The target was the NIF system FeS cluster assembly NifU N-terminal domain-containing protein from Verrucomicrobiota.

Target sequence: MTENSLHREIIELHAQNPHCKQKLEDFSRQGFFQSEKTGNQCDLQLLVVSGVITQVGYHLQGSALATAAASLLAIEIQGMNTADANRLAQHIVLYLMDSTDDSLPGDLCVYESIRRFPERFDCALLPWRTLLIALEE

Starting nanobody, numbered sequentially along its chain: QVQLQESGGGLVQAGGSLRLSCAASGNVRHIYKMGWYRQAPGKEREFVAGIKGSSTNYADSVKGRFTISRDNAKNTVYLQMNSLKPEDTAVYYCAAFNIIRMEDYWGQGTQVTVSS

Folding the sequences together gives this model.
């Protein structure tokens, strides 16, 4: 399917050239999550200024898909206020877990293809679950 | 770990009312949605009512008779059951979904018996 081929290319590009894969020297929020199912880990750092996420950094031990998910996350949440970022993370988790019909913005549309493969959910959601933790405080 | 404790079950005459409660304790952070299911003898467990955020939904068999509500300060969900029928007789289970763990949690159940 042409749509599935496009989604695969987007995922591969982000896995190979991840955005914001860096350690921040100065950050105001941090989250860490390790999946019990896979052992994969995500450490996420955010610089928040006046309620807006201005910089993102992360370190991952995981699959290429998890790296692509972190890259997509970083692009989408930069410039977003923390409340909206929290709502987006909740939405993506539920999109896969509850099979909701709502569409997703931008290149997050690749989650339409991921949705068909439950074995991939842990990796695809790892950075988003970590973001929910980082935004708790 | 999240623990769910149901209460409020019992014996009631047909046409009567009961109010079930489900109190969540433990690591209740990130409980996104809660709901009620029921299981009659010899039947599969079936959905009754659910609540996530401000959104509620109901099984067709209970619409208009049952109302689900939530008290976030108490981490408690309620099921108001009106106009009860013998076919509502079942063990009622509370369920909760943790969005971080991506896991469902279940209570021990409370018996509701509706006599004719």
């Amino acid at each position: 399917m042409t749509e599935n081929s496009l989604h695969r290319e987007i995922i591969e590009l982000h896995a190979q050239n991840p955005h914001c894969k860096q350690k921040l020297e100065d950050f105001s929020r941090q989250g860490f999550f390790q999946s019990e199912k896979t052992g994969n880990q995500c450490d996420l750092q955010l610089l928040v200024v006046s309620g807006v996420i201005t910089q993102v950094g992360y370190h991952l031990q995981g699959s290429a898909l998890a790296t692509a998910a972190a890259s997509l996350l970083a692009i989408e949440i930069q410039g977003m206020n923390t409340a909206d970022a929290n709502r987006l993370a909740q939405h993506i988790v539920l999109y896969l877990m509850d099979s909701t019909d709502d569409s997703l913005p931008g290149d997050l549309c690749v989650y339409e293809s991921i949705r068909r493969f439950p074995e991939r959910f842990d990796c695809a959601l790892l950075p988003w679950r970590t973001l929910l933790i980082a935004l708790e405080e | 770990q999240v623990q769910l404790q149901e209460s409020g079950g019992g014996l009631v005459q047909a046409g009567g009312s009961l109010r079930l409660s489900c109190a969540a304790s433990g690591n209740v952070r990130h409980i996104y949605k809660m709901g009620w299911y029921r299981q009659a003898p010899g039947k599969e467990r079936e959905f009754v009512a659910g609540i996530k955020g401000s959104s509620t939904n109901y099984a067709d068999s209970v619409k208009g008779r049952f109302t689900i509500s939530r008290d976030n300060a108490k981490n408690t969900v309620y099921l108001q059951m009106n106009s009860l029928k013998p076919e509502d007789t079942a063990v009622y289970y509370c369920a909760a979904f943790n969005i971080i763990r991506m896991e469902d949690y279940w209570g021990q159940g409370t018996q509701v018996t509706v006599s004719s």

All structures and binding outcomes described here were computed, not measured.

## Variant 1

K33N + I99M was predicted to diminish binding relative to the starting design, which remained the reference. Binder Lys33, in CDR1, had formed a salt bridge with target Asp98, while Ile99, in CDR3, had rested against the target's helical Gln90, Val93, Leu94 and Leu132. The variant could not be placed reliably on the target. Asparagine lacks lysine's charge and methionine is more flexible than isoleucine, so either edit may have contributed.

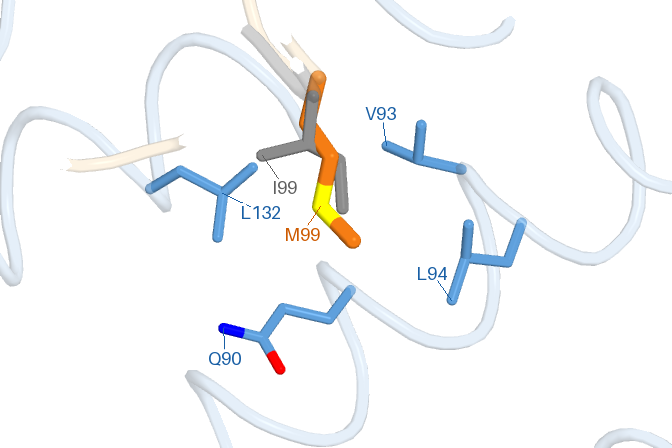
I99M near target Gln90, Val93, Leu94 and Leu132, with the old side chain gray, the new one orange and target residues blue. Only one of the repeated predictions is pictured each time, with dashes for its possible hydrogen bonds; the text goes by what most predictions agree on, which may be fewer bonds.

## Variant 2

K33Q + I99V + M102Q was also predicted to diminish binding and was dropped. No dependable binding mode emerged. In the reference, CDR3 Met102 lay against target Val93, Met97, Leu125 and Arg129. Glutamine brought a polar amide to that largely nonpolar patch, while the other edits shortened binder residue 99 and removed the charge facing target Asp98.

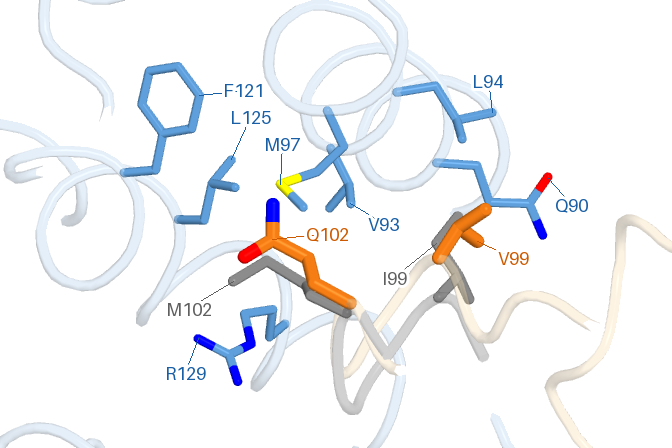
M102Q and I99V overlaid on the earlier pose, near target Val93, Leu94, Met97, Leu125 and Arg129.

## Variant 3

With K33R + I99E + R101N, predicted binding diminished, and the reference stood. The variant's position on the target was uncertain. Arginine preserved the charge at binder position 33, but glutamate placed a charge where Ile99 had met hydrophobic side chains, which was probably costly. Asparagine also could not reproduce the salt bridge between CDR3 Arg101 and target Glu36.

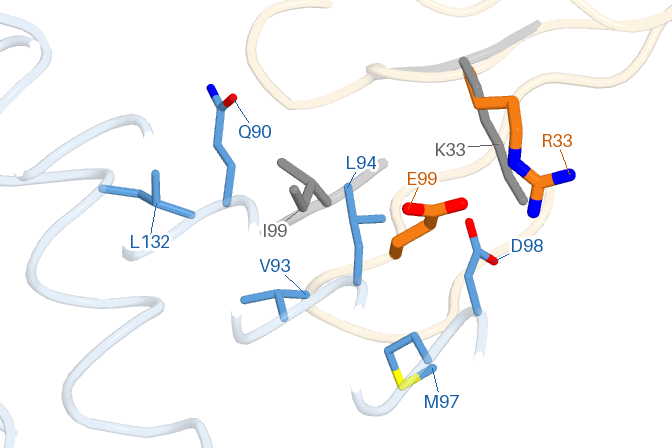
I99E and K33R overlaid on the earlier pose, near target Val93, Leu94, Asp98 and Leu132.

## Variant 4

I99S + R101S was predicted to diminish binding and was not kept. Again, no reliable complex was obtained. Small, polar serines could offer neither the nonpolar surface of Ile99 nor the charge that Arg101 had presented to target Glu36, although the separate costs were unknown.

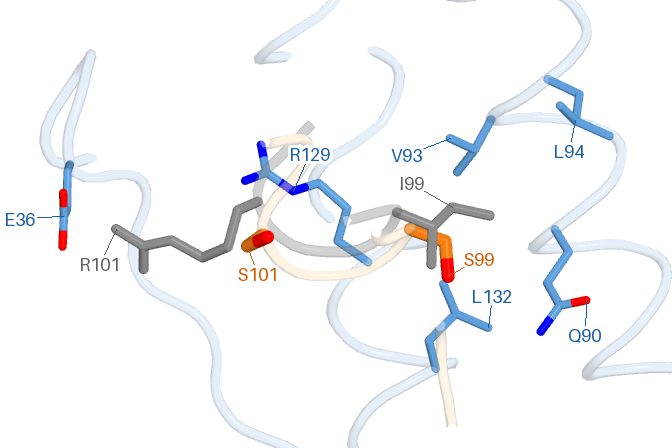
I99S and R101S with target Glu36, Gln90, Val93, Leu94, Arg129 and Leu132.

## Variant 5

K33R + I100V was predicted to boost binding and became the reference. Binder Arg33 retained the salt bridge with target Asp98. Like the isoleucine before it, CDR3 Val100 nestled against target Phe33, Leu132 and Ile133, and its backbone formed a hydrogen bond with Arg129. Both edits conserved the local chemistry, and the unchanged contacts did not explain the gain.

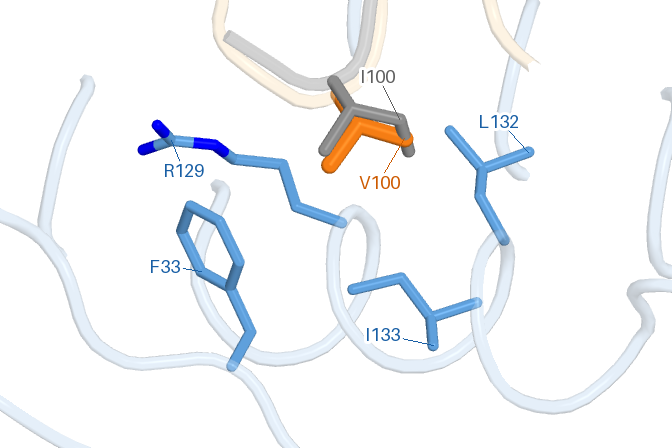
I100V beside target Phe33, Arg129, Leu132 and Ile133.

## Variant 6

The single edit M102F was predicted to diminish binding sharply and was discarded. Methionine had fitted against target Val93, Met97, Leu125 and Arg129, whereas the phenylalanine variant had no well-defined pose. Since both residues are hydrophobic, the rigid ring may have suited this site less well than a flexible aliphatic chain.

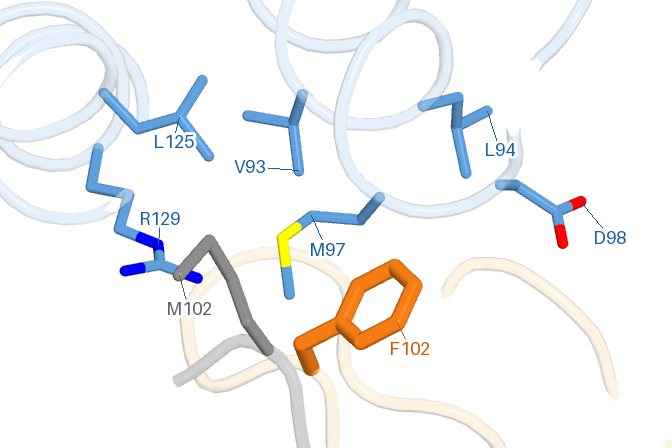
M102F with target Val93, Leu94, Met97, Asp98, Leu125 and Arg129.

## Variant 7

For I99Y + V100F + M102D, the prediction was diminished binding, leaving the reference unchanged. The complex could not be modelled with confidence. Large rings replaced compact CDR3 side chains that had both touched target Leu132, and a carboxylate replaced the methionine near target Val93 and Met97. Crowding or burial of the charge could have been responsible.

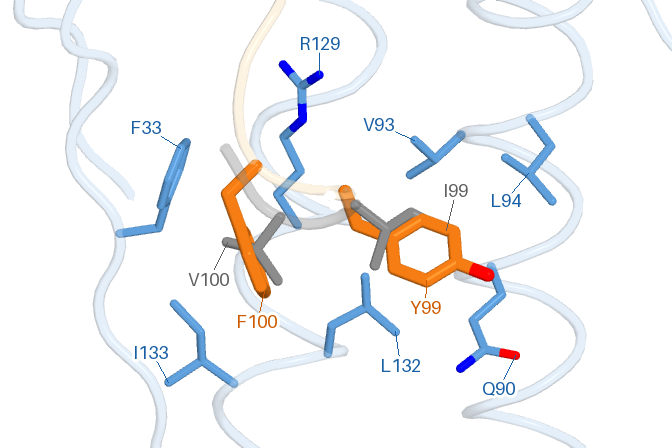
I99Y and V100F near target Phe33, Val93, Leu94, Leu132 and Ile133.

## Variant 8

F97W alone was predicted to boost binding and was carried forward. In the preceding reference, CDR3 Phe97 only grazed target Leu94. Tryptophan made fuller contact with Leu94 and also reached target Met97. Its larger ring system probably covered more of this hydrophobic helix surface.

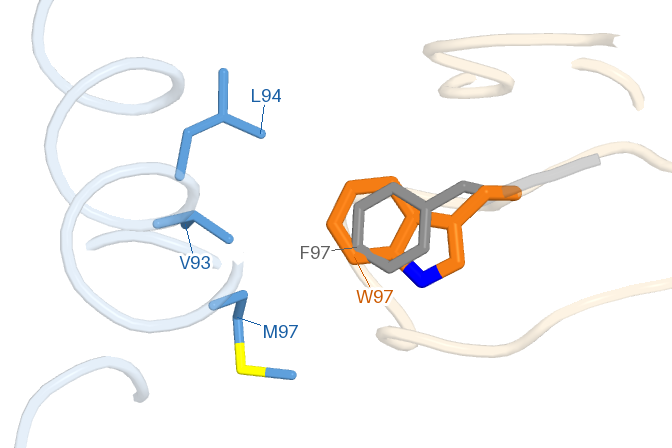
F97W beside target Val93, Leu94 and Met97.

## Variant 9

Y32F + R101T + M102L boosted predicted binding and became the next reference. In CDR1, Phe32 kept the tyrosine's contact with target Leu94, without the hydroxyl. Binder Thr101 gave up the salt bridge with target Glu36 and merely brushed Phe33 and Arg129. Binder Leu102 still met target Met97 and Arg129, but no longer Val93 or Leu125. These contacts did not account for the gain, though they suggested that the Glu36 bridge was dispensable.

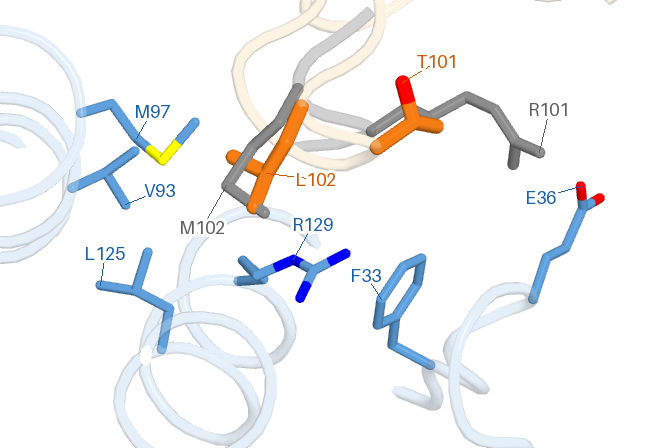
M102L and R101T with target Phe33, Glu36, Val93, Met97, Leu125 and Arg129.

## Variant 10

R29N + F32H + L102I was predicted to diminish binding greatly and was set aside. No trustworthy placement was found. CDR1 Arg29 had lain against target Glu136, in a loop, and formed a salt bridge that asparagine could not supply. Histidine also made the binder's contact with target Leu94 more polar, and isoleucine moved the branch of residue 102 closer to the backbone. Any of these might have mattered.

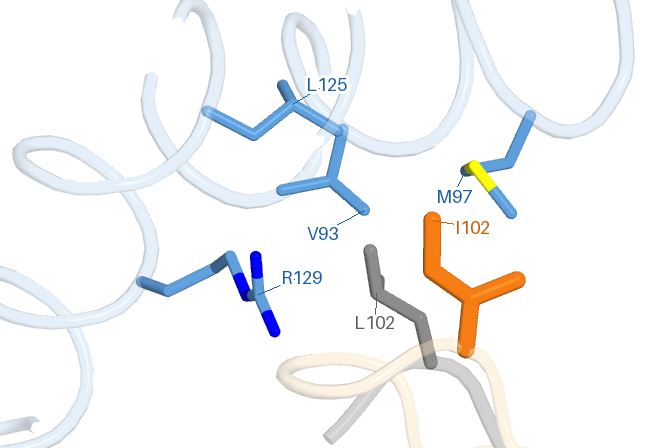
L102I overlaid on the earlier pose, near target Val93, Met97, Leu125 and Arg129.

## Variant 11

S54D left predicted binding essentially unchanged, and the reference was retained. Neither serine nor aspartate at this CDR2 position made a persistent contact with the target, which probably explained why the added charge mattered so little.

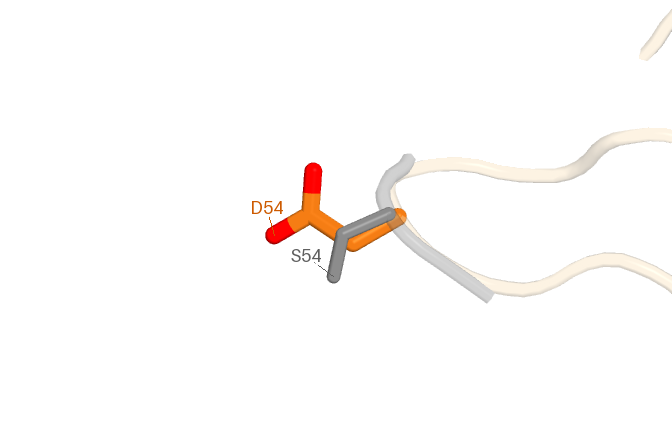
S54D, with no target residue close enough to be drawn.

## Variant 12

With R29N + R33H + L102V, predicted binding diminished steeply, and the edits were dropped. The binding mode was unresolved. Asparagine and a mostly neutral histidine replaced the CDR1 arginines that had paired with target Glu136 and Asp98, while valine offered less reach toward target Met97 and Arg129. The loss of charge pairing was a plausible cause but was not isolated.

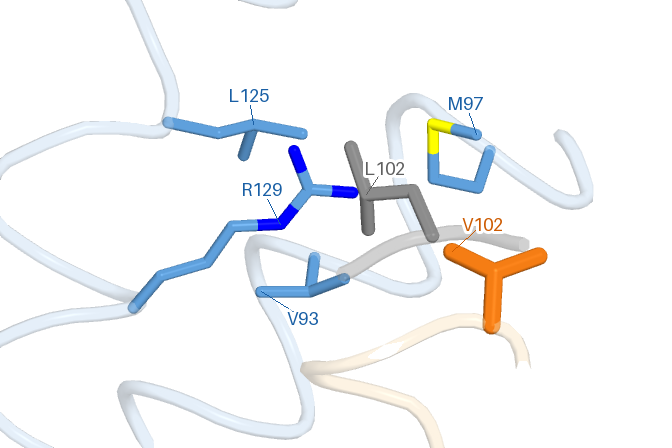
L102V near target Val93, Met97, Leu125 and Arg129.

## Variant 13

F32Y + R33K + L102F was predicted to diminish binding and was not adopted. Binder Tyr32 touched target Gln90 as well as Leu94. Binder Lys33 kept the salt bridge with target Asp98, and Lys52 gained one with the same residue. Binder Phe102 contacted target Val93 and Leu125 in addition to Met97 and Arg129, so the ring could be accommodated in this background. The broader contacts did not explain the decline, but both variants introducing Phe102 had fared worse than their references.

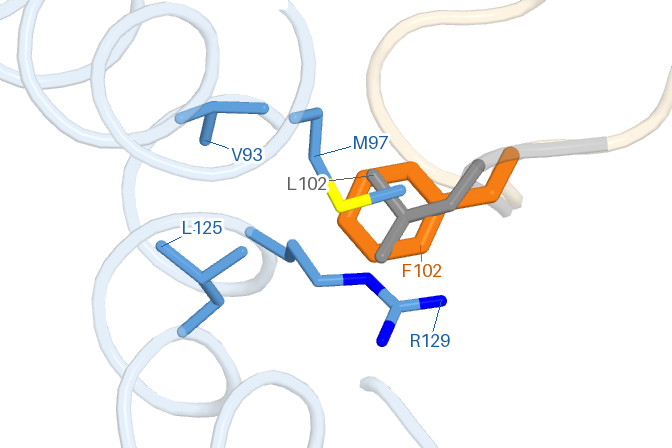
L102F beside target Val93, Met97, Leu125 and Arg129.

## Variant 14

H30F + N98D + E103L was predicted to boost binding and became the reference. CDR1 His30 had touched target Leu132 and Glu136 and formed a hydrogen bond with the latter. Phenylalanine lost that bond but kept both neighbors and added Ile133. Binder positions 98 and 103, in CDR3, had no lasting target contact before or after, and Ile99 lost its contact with target Leu94. Better nonpolar coverage by Phe30 was a possible explanation, although the edit was not tested alone.

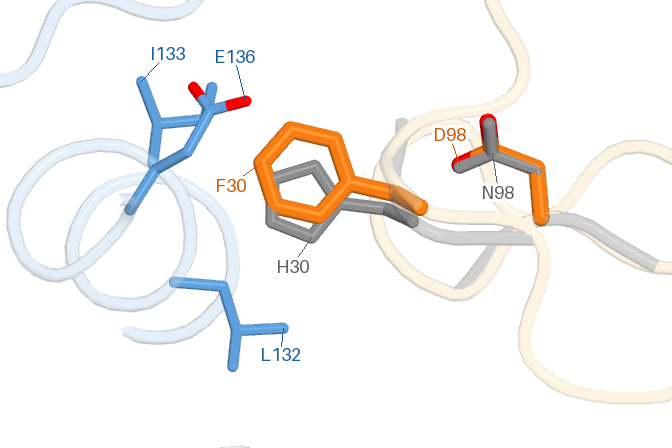
H30F and N98D with target Leu132, Ile133 and Glu136.

## Variant 15

For R29I + T101N, predicted binding diminished by a large margin, so the reference stayed. Binder Ile29 still lay against target Glu136 but could not form the salt bridge. Binder Asn101, like threonine, only skimmed target Phe33 and Arg129. The lost charge pair was the likelier cause, consistent with the steep declines in both variants containing R29N.

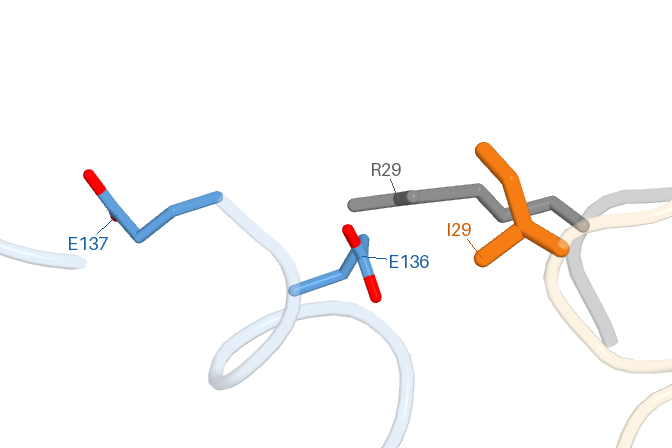
R29I beside target Glu136 and Glu137.

## Variant 16

S54D, applied to the updated reference, again made no appreciable difference to predicted binding and was not kept. This CDR2 position still had no stable contact with the target as either serine or aspartate.

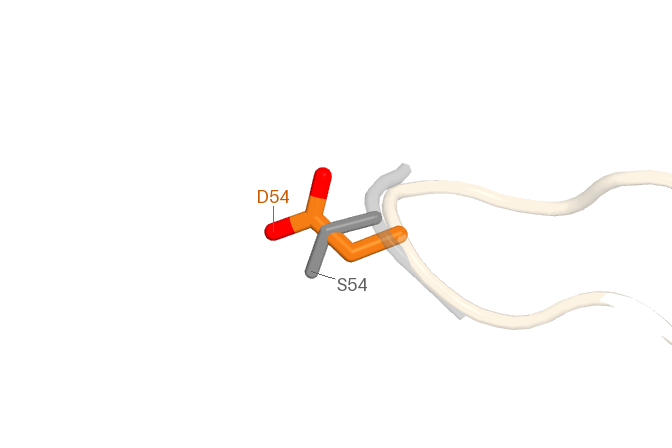
S54D, with no target residue near enough to appear.

## Final design and target preferences

The best design was variant 14, carrying H30F + Y32F + K33R + F97W + N98D + I100V + R101T + M102L + E103L. It was predicted to bind far better than the starting nanobody, with a confidently modelled interface.

Final sequence: QVQLQESGGGLVQAGGSLRLSCAASGNVRFIFRMGWYRQAPGKEREFVAGIKGSSTNYADSVKGRFTISRDNAKNTVYLQMNSLKPEDTAVYYCAAWDIVTLLDYWGQGTQVTVSS

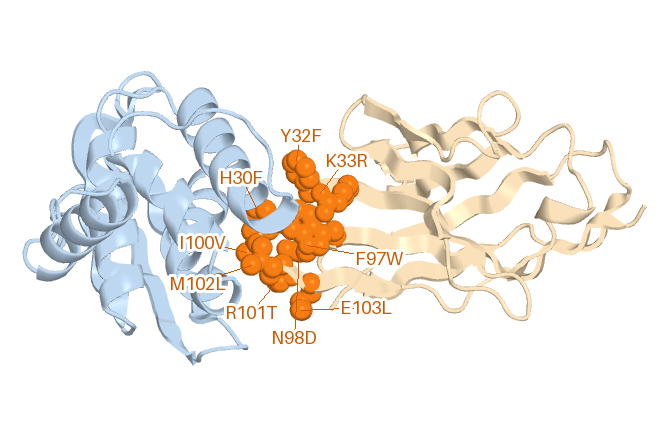
The whole final complex, with the target pale blue, the binder pale orange and side chains that differ from the start as orange spheres.

The predictions favored a binder that covered the target's hydrophobic helical surface and paired positive charges with its acidic residues. In CDR1, they favored arginine at position 29 for target Glu136 and at position 33 for Asp98. The preferred design also placed Phe30 against target Leu132, Ile133 and Glu136, and Phe32 against Gln90 and Leu94.

In CDR3, tryptophan at position 97, covering target Leu94 and Met97, was the only gain traced to a single edit. The remaining contacts favored medium or small aliphatic residues: Ile99 against target Gln90, Val93 and Leu132; Val100 against Phe33, Leu132 and Ile133, with its backbone bonded to Arg129; and Leu102 against Met97 and Arg129. Binder position 101 did not appear to need a charge, and aspartate at position 54 made little difference.

The predictions argued against phenylalanine at binder position 102. They also disfavored removing the positive charge at 29 or 33, replacing Ile99, and placing polar residues at 102, although those changes were only tested alongside other edits.